The target is the outer-membrane lipoprotein LolB from Chitinilyticum.

Target sequence: MREWLALFSVLVLAACAQLPSAPPSGYALSGKLSIRDARQSQQAMFGWQASAQEDRISIDSPLGQTLAALTIRYDDDGLPLSALFEQGGEMVQAADDPEALLKDLTGLSLPLEGLRWWLRGEVSPFTPAERHEQEGTVTLRQDGWTIEARDFRPLGKRQQPYRIQANRDDLQLRIVITDAIDNPTSELPSAP

Starting minibinder sequence: MTEKEAFDKMLEIFLKEWKEAFGDDGGFLSDEEKEKIFAEAVEHVKDPKYAKYYKLYLEAKKQ

Predicted structure:
């Protein structure tokens, strides 16, 4: 009787721990994003180089000028430790809250913590989520966001969505992946 | 090529690229909104896709 309760408890704990500790091996994505809020609409290109310990993210103008670049580092449990904004190869600002820093510097309200997972068609392990898959479309609900991922293609040993849409209140985000690399070098491919 | 002609060639490429990426209404921006974004960004072109016309655009602006 108690051994069954301990096994059940271990299963619950393992599921929770496994979700926060399952960041991907290295990969790089680049693509286009379109974002709209109550005030304005914006378009940008982006690069996202991800690993277990670090994400390197660039936001570029639609014509290829880098507008912002940031590095987010993670602890062994996958929780953010630091965020660093770089411009022109120099450190500009560090902050505990990378989403607030991005908004302060660029005006973009990007859900970076969630996007680390949603860009893969997966839910973040840190908060309750719903996931539904039907006919090649994955729908996620998490943190007040509704995410739809489509156009899954192989990337190494996983399936990568090439079209992601995310909505929360009057904030709308659409992403199209144009290039994806499994296990890249230390740098993302530059925008062409 | 005039400044306007070079600008319009780059704008044509831009509108086509973004329409292909997001589809007809996938980017939720009108062509007018996209043209405004393009006009603000055109002073700092780095994407090689535009390099030919950007060079002509800059040359024409010097005249």
């Amino acid at each position: 009787m108690r051994e069954w309760l301990a096994l059940f408890s271990v299963l619950v704990l393992a599921a929770c721990a496994q979700l926060p500790s399952a960041p991907p091996s290295g990969y790089a994505l680049s693509g286009k994003l379109s974002i709209r809020d109550a005030r304005q609409s914006q378009q940008a290109m982006f690069g996202w180089q991800a690993s277990a310990q670090e994400d390197r993210i660039s936001i570029d103008s639609p014509l290829g000028q880098t507008l912002a670049a940031l590095t987010i580092r993670y602890d062994d449990d996958g929780l953010p430790l630091s965020a660093l904004f770089e411009q022109g190869g120099e450190m500009v600002q560090a902050a505990d809250d990378p989403e607030a820093l991005l908004k302060d510097l660029t005006g973009l309200s990007l859900p970076l913590e969630g996007l680390r997972w949603w860009l893969r068609g997966e839910v973040s392990p840190f908060t309750p989520a719903e996931r539904h898959e039907q006919e090649g479309t994955v729908t996620l609900r998490q943190d007040g966001w509704t995410i739809e991922a489509r156009d899954f293609r192989p990337l190494g040993k996983r399936q990568q969505p090439y079209r992601i849409q995310a909505n929360r209140d009057d904030l709308q985000l659409r992403i199209v992946i144009t290039d994806a690399i499994d296990n890249p070098t230390s740098e993302l491919p530059s925008a062409p | 090529m005039t400044e306007k002609e070079a600008f319009d060639k780059m704008l044509e490429i831009f509108l086509k690229e973004w329409k292909e990426a997001f589809g007809d209404d996938g980017g939720f921006l009108s062509d007018e909104e996209k043209e405004k974004i393009f006009a603000e960004a055109v002073e700092h072109v780095k994407d090689p896709k535009y390099a030919k016309y950007y060079k002509l655009y800059l040359e024409a602006k010097k005249q």

All structures and binding outcomes described here are computed predictions, and none has been measured.

## Mutant 1: F22D, E33M, A41V

As a variant of the starting design, which is the first baseline, the F22D, E33M, A41V mutant is predicted to be a far weaker binder. It yields no reliable pose and is dropped.

In the baseline, binder Phe22, on helix 1, lies against the target's strands at Lys32, Leu33, Ser34, Arg174 and Val176. Replacing that broad ring with a small, charged aspartate is a plausible cause. However, binder Glu33 (grazing target Ser41) and Ala41 (against target Leu63) change too, so the cost cannot be assigned.

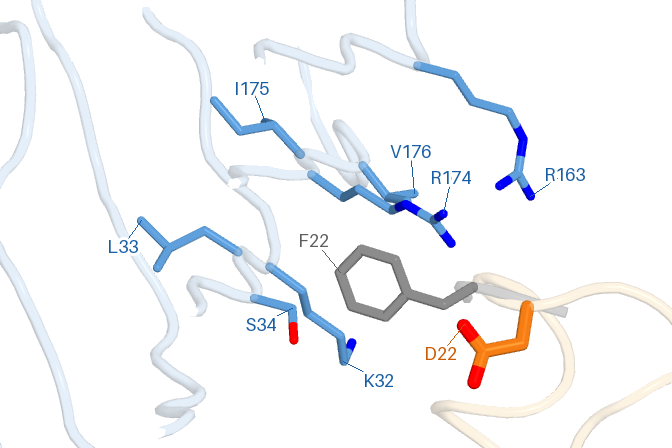
F22D laid onto the earlier pose near target Lys32, Ser34, Arg174 and Val176, with the old side chain gray, the new one orange and target residues blue. Dashes in these pictures mark polar contacts in a single prediction; only those that persist from model to model count as bonds in the text.

## Mutant 2: F14H

The F14H mutant is set against the baseline, and its predicted binding is superior. It becomes the new baseline.

Binder Phe14, on helix 1, rests on target Pro62 and Leu63. Histidine keeps the Pro62 contact, gives up Leu63 and hydrogen-bonds to target Gln43, suggesting that this spot suits a ring with a polar group. Elsewhere, binder Glu33 gains a salt bridge to target Arg36 and a hydrogen bond to Ser41, while binder Phe22 and Gly27 lose their contacts with target Ser34. The benefit may therefore be partly indirect.

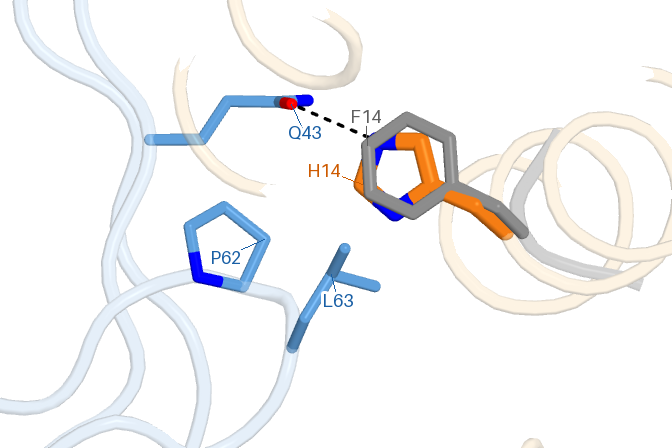
F14H with target Gln43, Pro62 and Leu63.

## Mutant 3: F28V, F38M, V45L

Binding under F28V, F38M and V45L is predicted to be severely impaired. The model cannot place this mutant with confidence, and the baseline stays.

Binder Phe28 reaches from a loop across target Ser34, Ile35, Arg36, Gln172 and Arg174, a span that valine is too short to cover. Binder Phe38 and Val45 both press on target Leu63. Two separate patches are altered together, and either or both could be responsible.

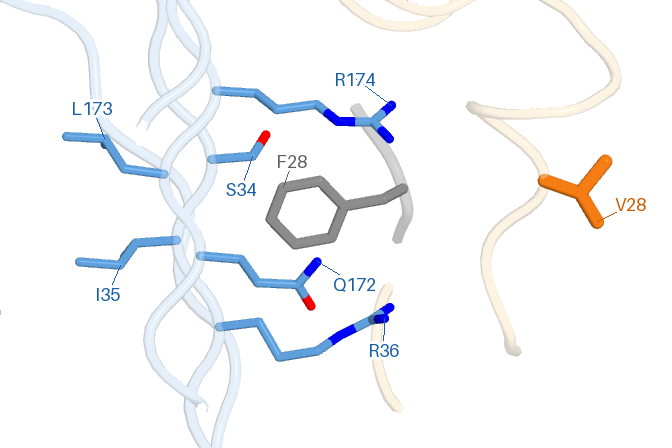
F28V laid onto the earlier pose near target Ser34, Ile35, Arg36, Gln172 and Arg174.

## Mutant 4: A21M, F22Y

With A21M and F22Y included, the binder is expected to fall far short of the baseline. No dependable pose emerges, and neither substitution is kept.

Binder Ala21 sits against target Lys32, with its backbone hydrogen-bonded to Arg163, and the neighboring Phe22 covers target Lys32, Leu33 and Arg174 through Val176. Both substitutions add bulk where helix 1 meets the strands. The site may lack room for a long methionine or an extra hydroxyl, though the two are not tested separately.

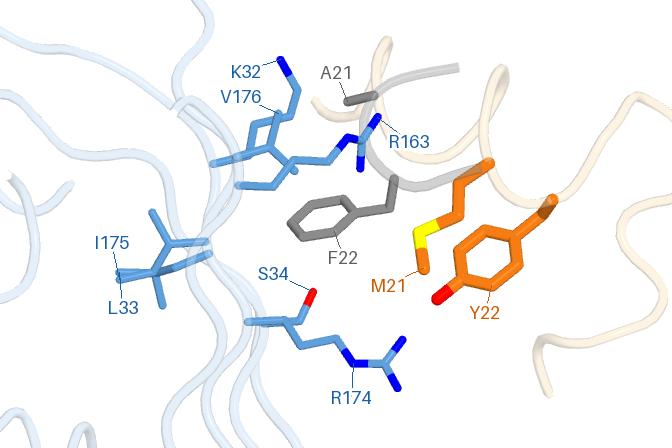
F22Y and A21M laid onto the earlier pose near target Lys32, Leu33, Arg163, Arg174 and Val176.

## Mutant 5: H14Y, L29P, H44N

Relative to the baseline, the H14Y, L29P, H44N mutant is predicted to be a stronger binder. All three substitutions carry forward into the new baseline.

Like histidine, binder Tyr14 hydrogen-bonds to target Gln43 and rests on Pro62. In the binder's loops, Pro29 keeps leucine's contacts with target Ser41 and Gln43 but not Ser34, and Asn44 takes over the contact with target Gln65. Binder Asp47 gains packing against target Leu63, while the Phe28 backbone loses its hydrogen bond to target Arg36. These small changes do not clearly explain the gain. Proline may stiffen its loop, but no substitution can be credited alone.

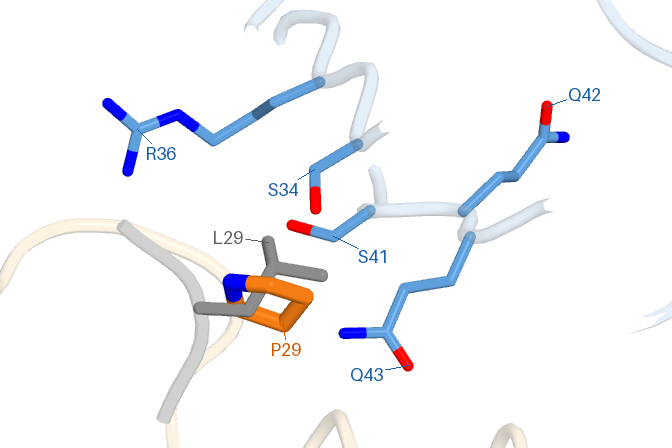
L29P with target Ser34, Ser41 and Gln43.

## Mutant 6: F28I

When the F28I mutant is compared with the baseline, its predicted binding is about the same. The baseline retains phenylalanine.

Of the target residues under binder Phe28 (Ser34, Ile35, Arg36, Gln172 and Arg174), isoleucine touches only Arg36, and the backbone hydrogen bond to Arg174 disappears. Binder Phe22 picks up target Ser34, which may partly compensate. The ring's wide footprint seems to overstate its importance, which also cautions against blaming F28V alone for mutant 3.

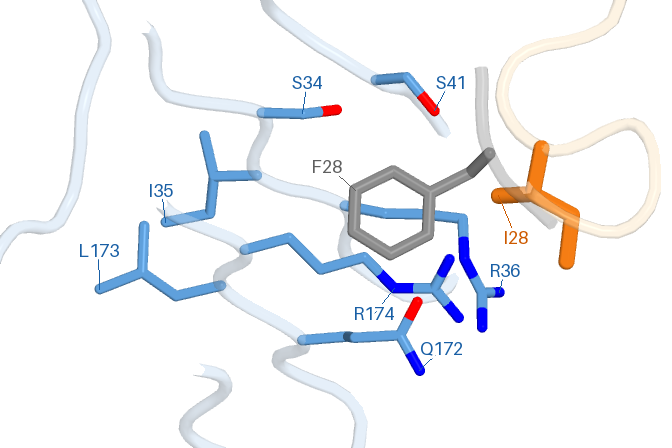
F28I with target Ser34, Ile35, Arg36, Gln172 and Arg174.

## Mutant 7: P29E

Binding under P29E is predicted to be essentially preserved. The substitution is not carried forward.

Glutamate at this binder loop position lies against target Ser41 and Gln43, as proline does, and adds hydrogen bonds to both and to Ser34. Meanwhile, binder Glu33 loses its hydrogen bond to target Ser41. The polar surface accepts a carboxylate, but the new bonds may only offset that loss and the cost of displacing water.

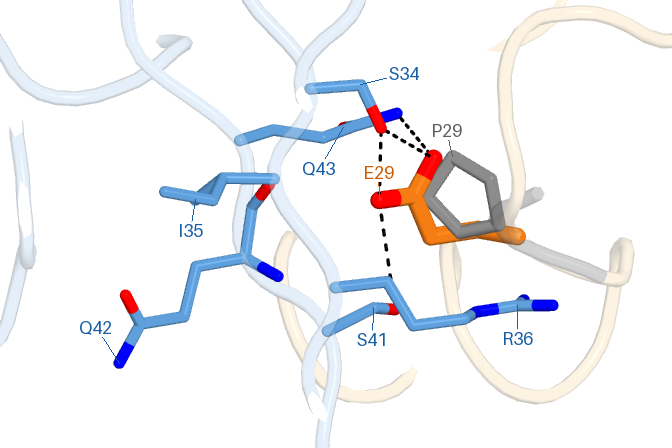
P29E with target Ser34, Ser41 and Gln43.

## Mutant 8: F28Y, E33Y, F38G

As long as it carries F28Y, E33Y and F38G, the binder is expected to underperform the baseline by a wide margin. The mutant is set aside.

The pose shifts, and binder Tyr28 leaves the patch that phenylalanine covers, only brushing target Ser41. Binder Tyr33 trades glutamate's hydrogen bond with target Ser41 for one with the Gln43 backbone. Binder Gly38 no longer reaches target Leu63, and Val42 loses that contact too. Glycine could also destabilize helix 2, but the three effects cannot be separated.

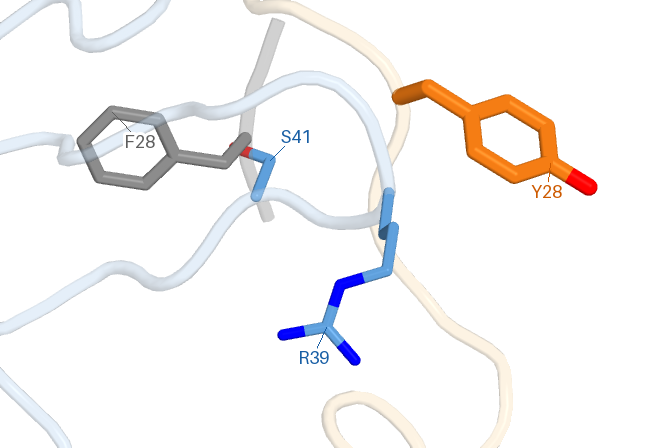
F28Y near target Arg39 and Ser41, with the old binder laid onto the new pose.

## Mutant 9: A41M, N44Y

As a variant of the baseline, the A41M, N44Y mutant is modelled as a much weaker binder. The baseline is unchanged.

Binder Ala41, on helix 2, fits against target Leu63, whereas methionine makes no lasting contact. Binder Tyr44 still meets target Gln65, but the binder moves: its Tyr14 loses the hydrogen bond to target Gln43, and its Phe28 slips off target Ser34 and Ile35. One or both larger side chains may crowd the target's loop and displace the rest of the interface.

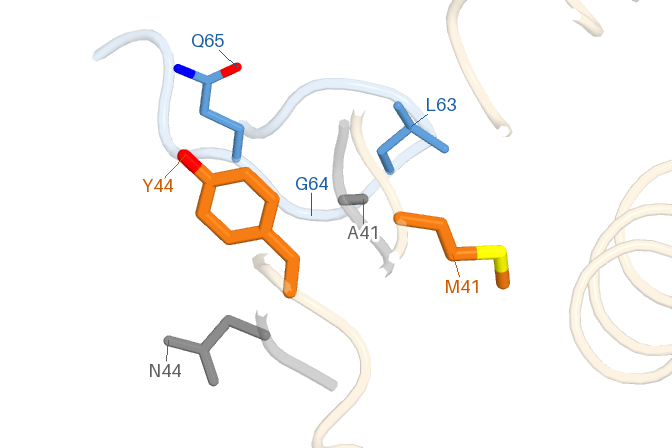
N44Y and A41M near target Leu63, Gly64 and Gln65, with the old binder laid onto the new pose.

## Mutant 10: Y50S

The Y50S mutant is set against the baseline, and its predicted binding is far inferior. It has no well-defined pose, so tyrosine stays.

Binder Tyr50, on helix 3, touches only target Leu63, yet this substitution alone produces the failure. The ring probably helps enclose the leucine, together with binder Phe38, Ala41 and Val45, and may also brace the binder's fold. Serine is too small for either role.

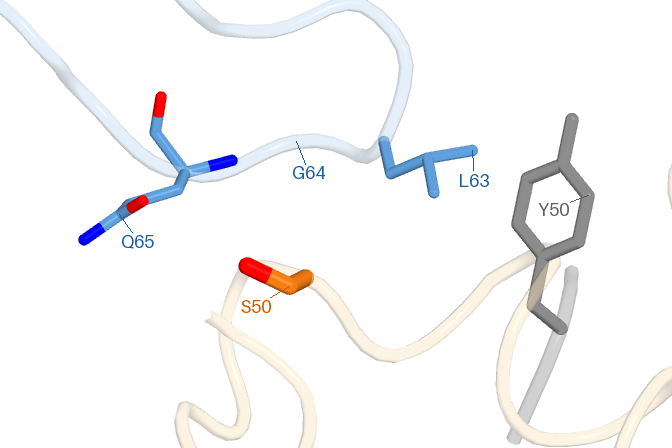
Y50S laid onto the earlier pose near target Leu63, Gly64 and Gln65.

## Mutant 11: F22I, P29L

Binding under F22I and P29L is predicted to be greatly impaired. No trustworthy pose is found, and both substitutions are discarded.

Binder position 29, beside target Ser41 and Gln43, holds leucine in the earlier baselines, which do dock. Suspicion thus falls mainly on F22I, although it is not isolated. A branched isoleucine probably cannot reproduce the flat fit of binder Phe22 over target Lys32, Leu33 and Arg174 through Val176.

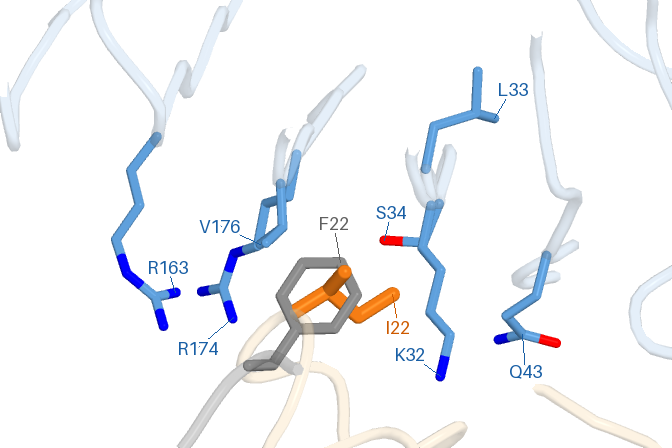
F22I with target Lys32, Leu33, Arg174 and Val176.

## Mutant 12: E33K, Y50R

With E33K and Y50R in place, the binder is expected to trail the baseline badly. Neither substitution is adopted.

Binder Lys33 still hydrogen-bonds to target Ser41, through that residue's backbone, but Arg50 only skims target Leu63 through Thr66. The pose shifts, breaking the salt bridge from binder Glu17 to target Lys32. Losing Tyr50 could be enough, as mutant 10 suggests, and added positive charge may also be unwelcome at this arginine-rich site.

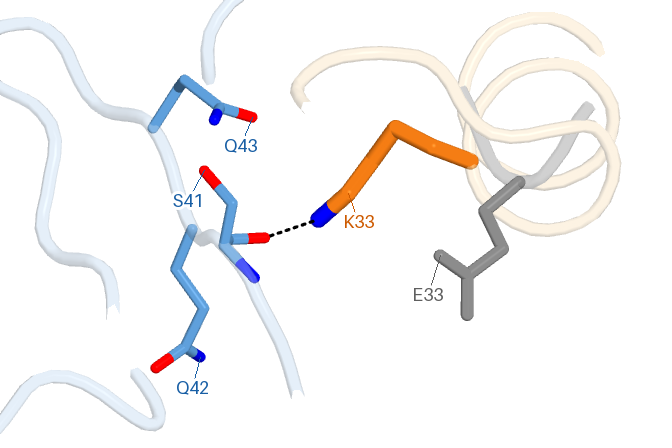
E33K near target Ser41, Gln42 and Gln43, with the old binder laid onto the new pose.

## Mutant 13: E17K, D25A

Compared with the baseline, the E17K, D25A mutant is predicted to be a far weaker binder. The model settles on no credible pose, and the baseline holds.

Binder Glu17, on helix 1, forms a salt bridge with target Lys32, so lysine there would put like charges face to face. D25A removes a loop carboxylate that lightly touches target Arg174. Both make the binder less acidic opposite basic residues, a likely explanation that does not apportion the loss.

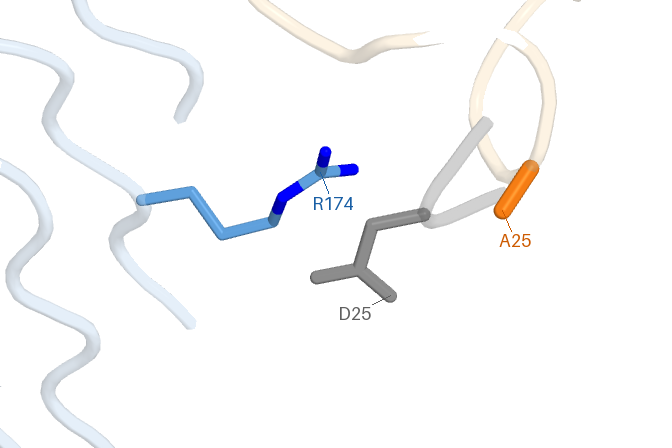
D25A laid onto the earlier pose near target Arg174.

## Mutant 14: E33D, F38V

Set against the baseline, the E33D, F38V mutant shows roughly equal predicted binding. It does not replace the baseline.

Both substitutions shrink side chains on helix 2. Binder Asp33 keeps the negative charge but loses the hydrogen bond to target Ser41, and Val38 only grazes target Leu63. Neither original contact appears essential, perhaps because other binder residues still surround the leucine.

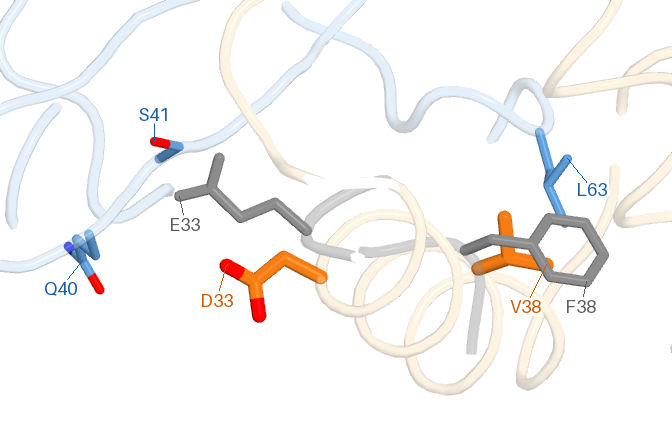
E33D and F38V with target Gln40, Ser41 and Leu63.

## Mutant 15: D24E, A41N

Binding under D24E and A41N is predicted to be improved. Both substitutions enter the new baseline.

Binder Asp24 has no persistent target contact, whereas the longer glutamate reaches from the loop to form a salt bridge with target Arg150. Binder Asn41 keeps alanine's contact with target Leu63 and adds Pro62, so this position can take modest growth. Binder Asp25 also gains a salt bridge to target Arg163, and Tyr14 and Trp18 gain target Leu63 and Met45, respectively. Binder Ala21 loses its hydrogen bond to target Arg163, and Val42 leaves target Leu63. Better charge pairing and closer packing may both contribute.

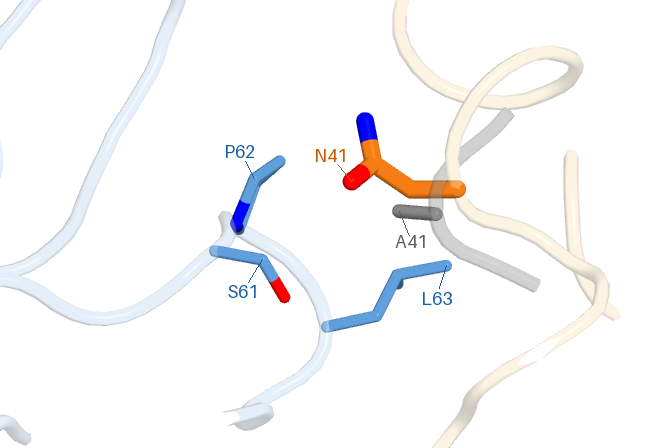
A41N with target Ser61, Pro62 and Leu63.

## The final design

Mutant 15 is the best design overall, differing from the start by F14Y, D24E, L29P, A41N and H44N. It is predicted to bind far better than the start, with a confidently modelled interface.

Final sequence: MTEKEAFDKMLEIYLKEWKEAFGEDGGFPSDEEKEKIFAENVENVKDPKYAKYYKLYLEAKKQ

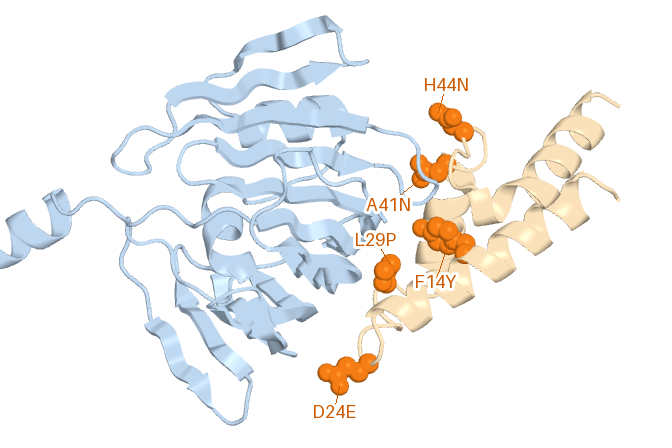
The whole final complex, with the target pale blue, the binder pale orange and the side chains that differ from the start shown as orange spheres.

## What the predictions favor

On the target's strands, the predictions favor aromatic packing from helix 1. Binder Trp18, never varied, spans target Lys32, Gln43 through Met45, and Pro62. Binder Phe22 covers the patch around target Lys32 and Val176, and every mutant replacing it fails to dock confidently, though always with other substitutions present. Binder position 14 does best with a ring that can hydrogen-bond to target Gln43.

Around target Leu63, the predictions favor an enclosure, with binder Tyr50 the clearest requirement. Binder Val45 and a compact residue at 41 contribute, while the backbones of Lys46 and Asp47 hydrogen-bond to the leucine's backbone. Acidic binder residues suit the surrounding target charges: Glu17 faces Lys32, Glu24 faces Arg150, and Asp25 faces Arg150 and Arg163.

There is latitude in the binder for isoleucine at 28, glutamate at 29, and aspartate at 33 together with valine at 38, none with a predicted gain. Replacing Tyr50 or Phe22 is best avoided. On the weaker evidence of combined substitutions, so are lysines in place of the interface glutamates, glycine at 38, and bulky side chains at 21, 41 and 44.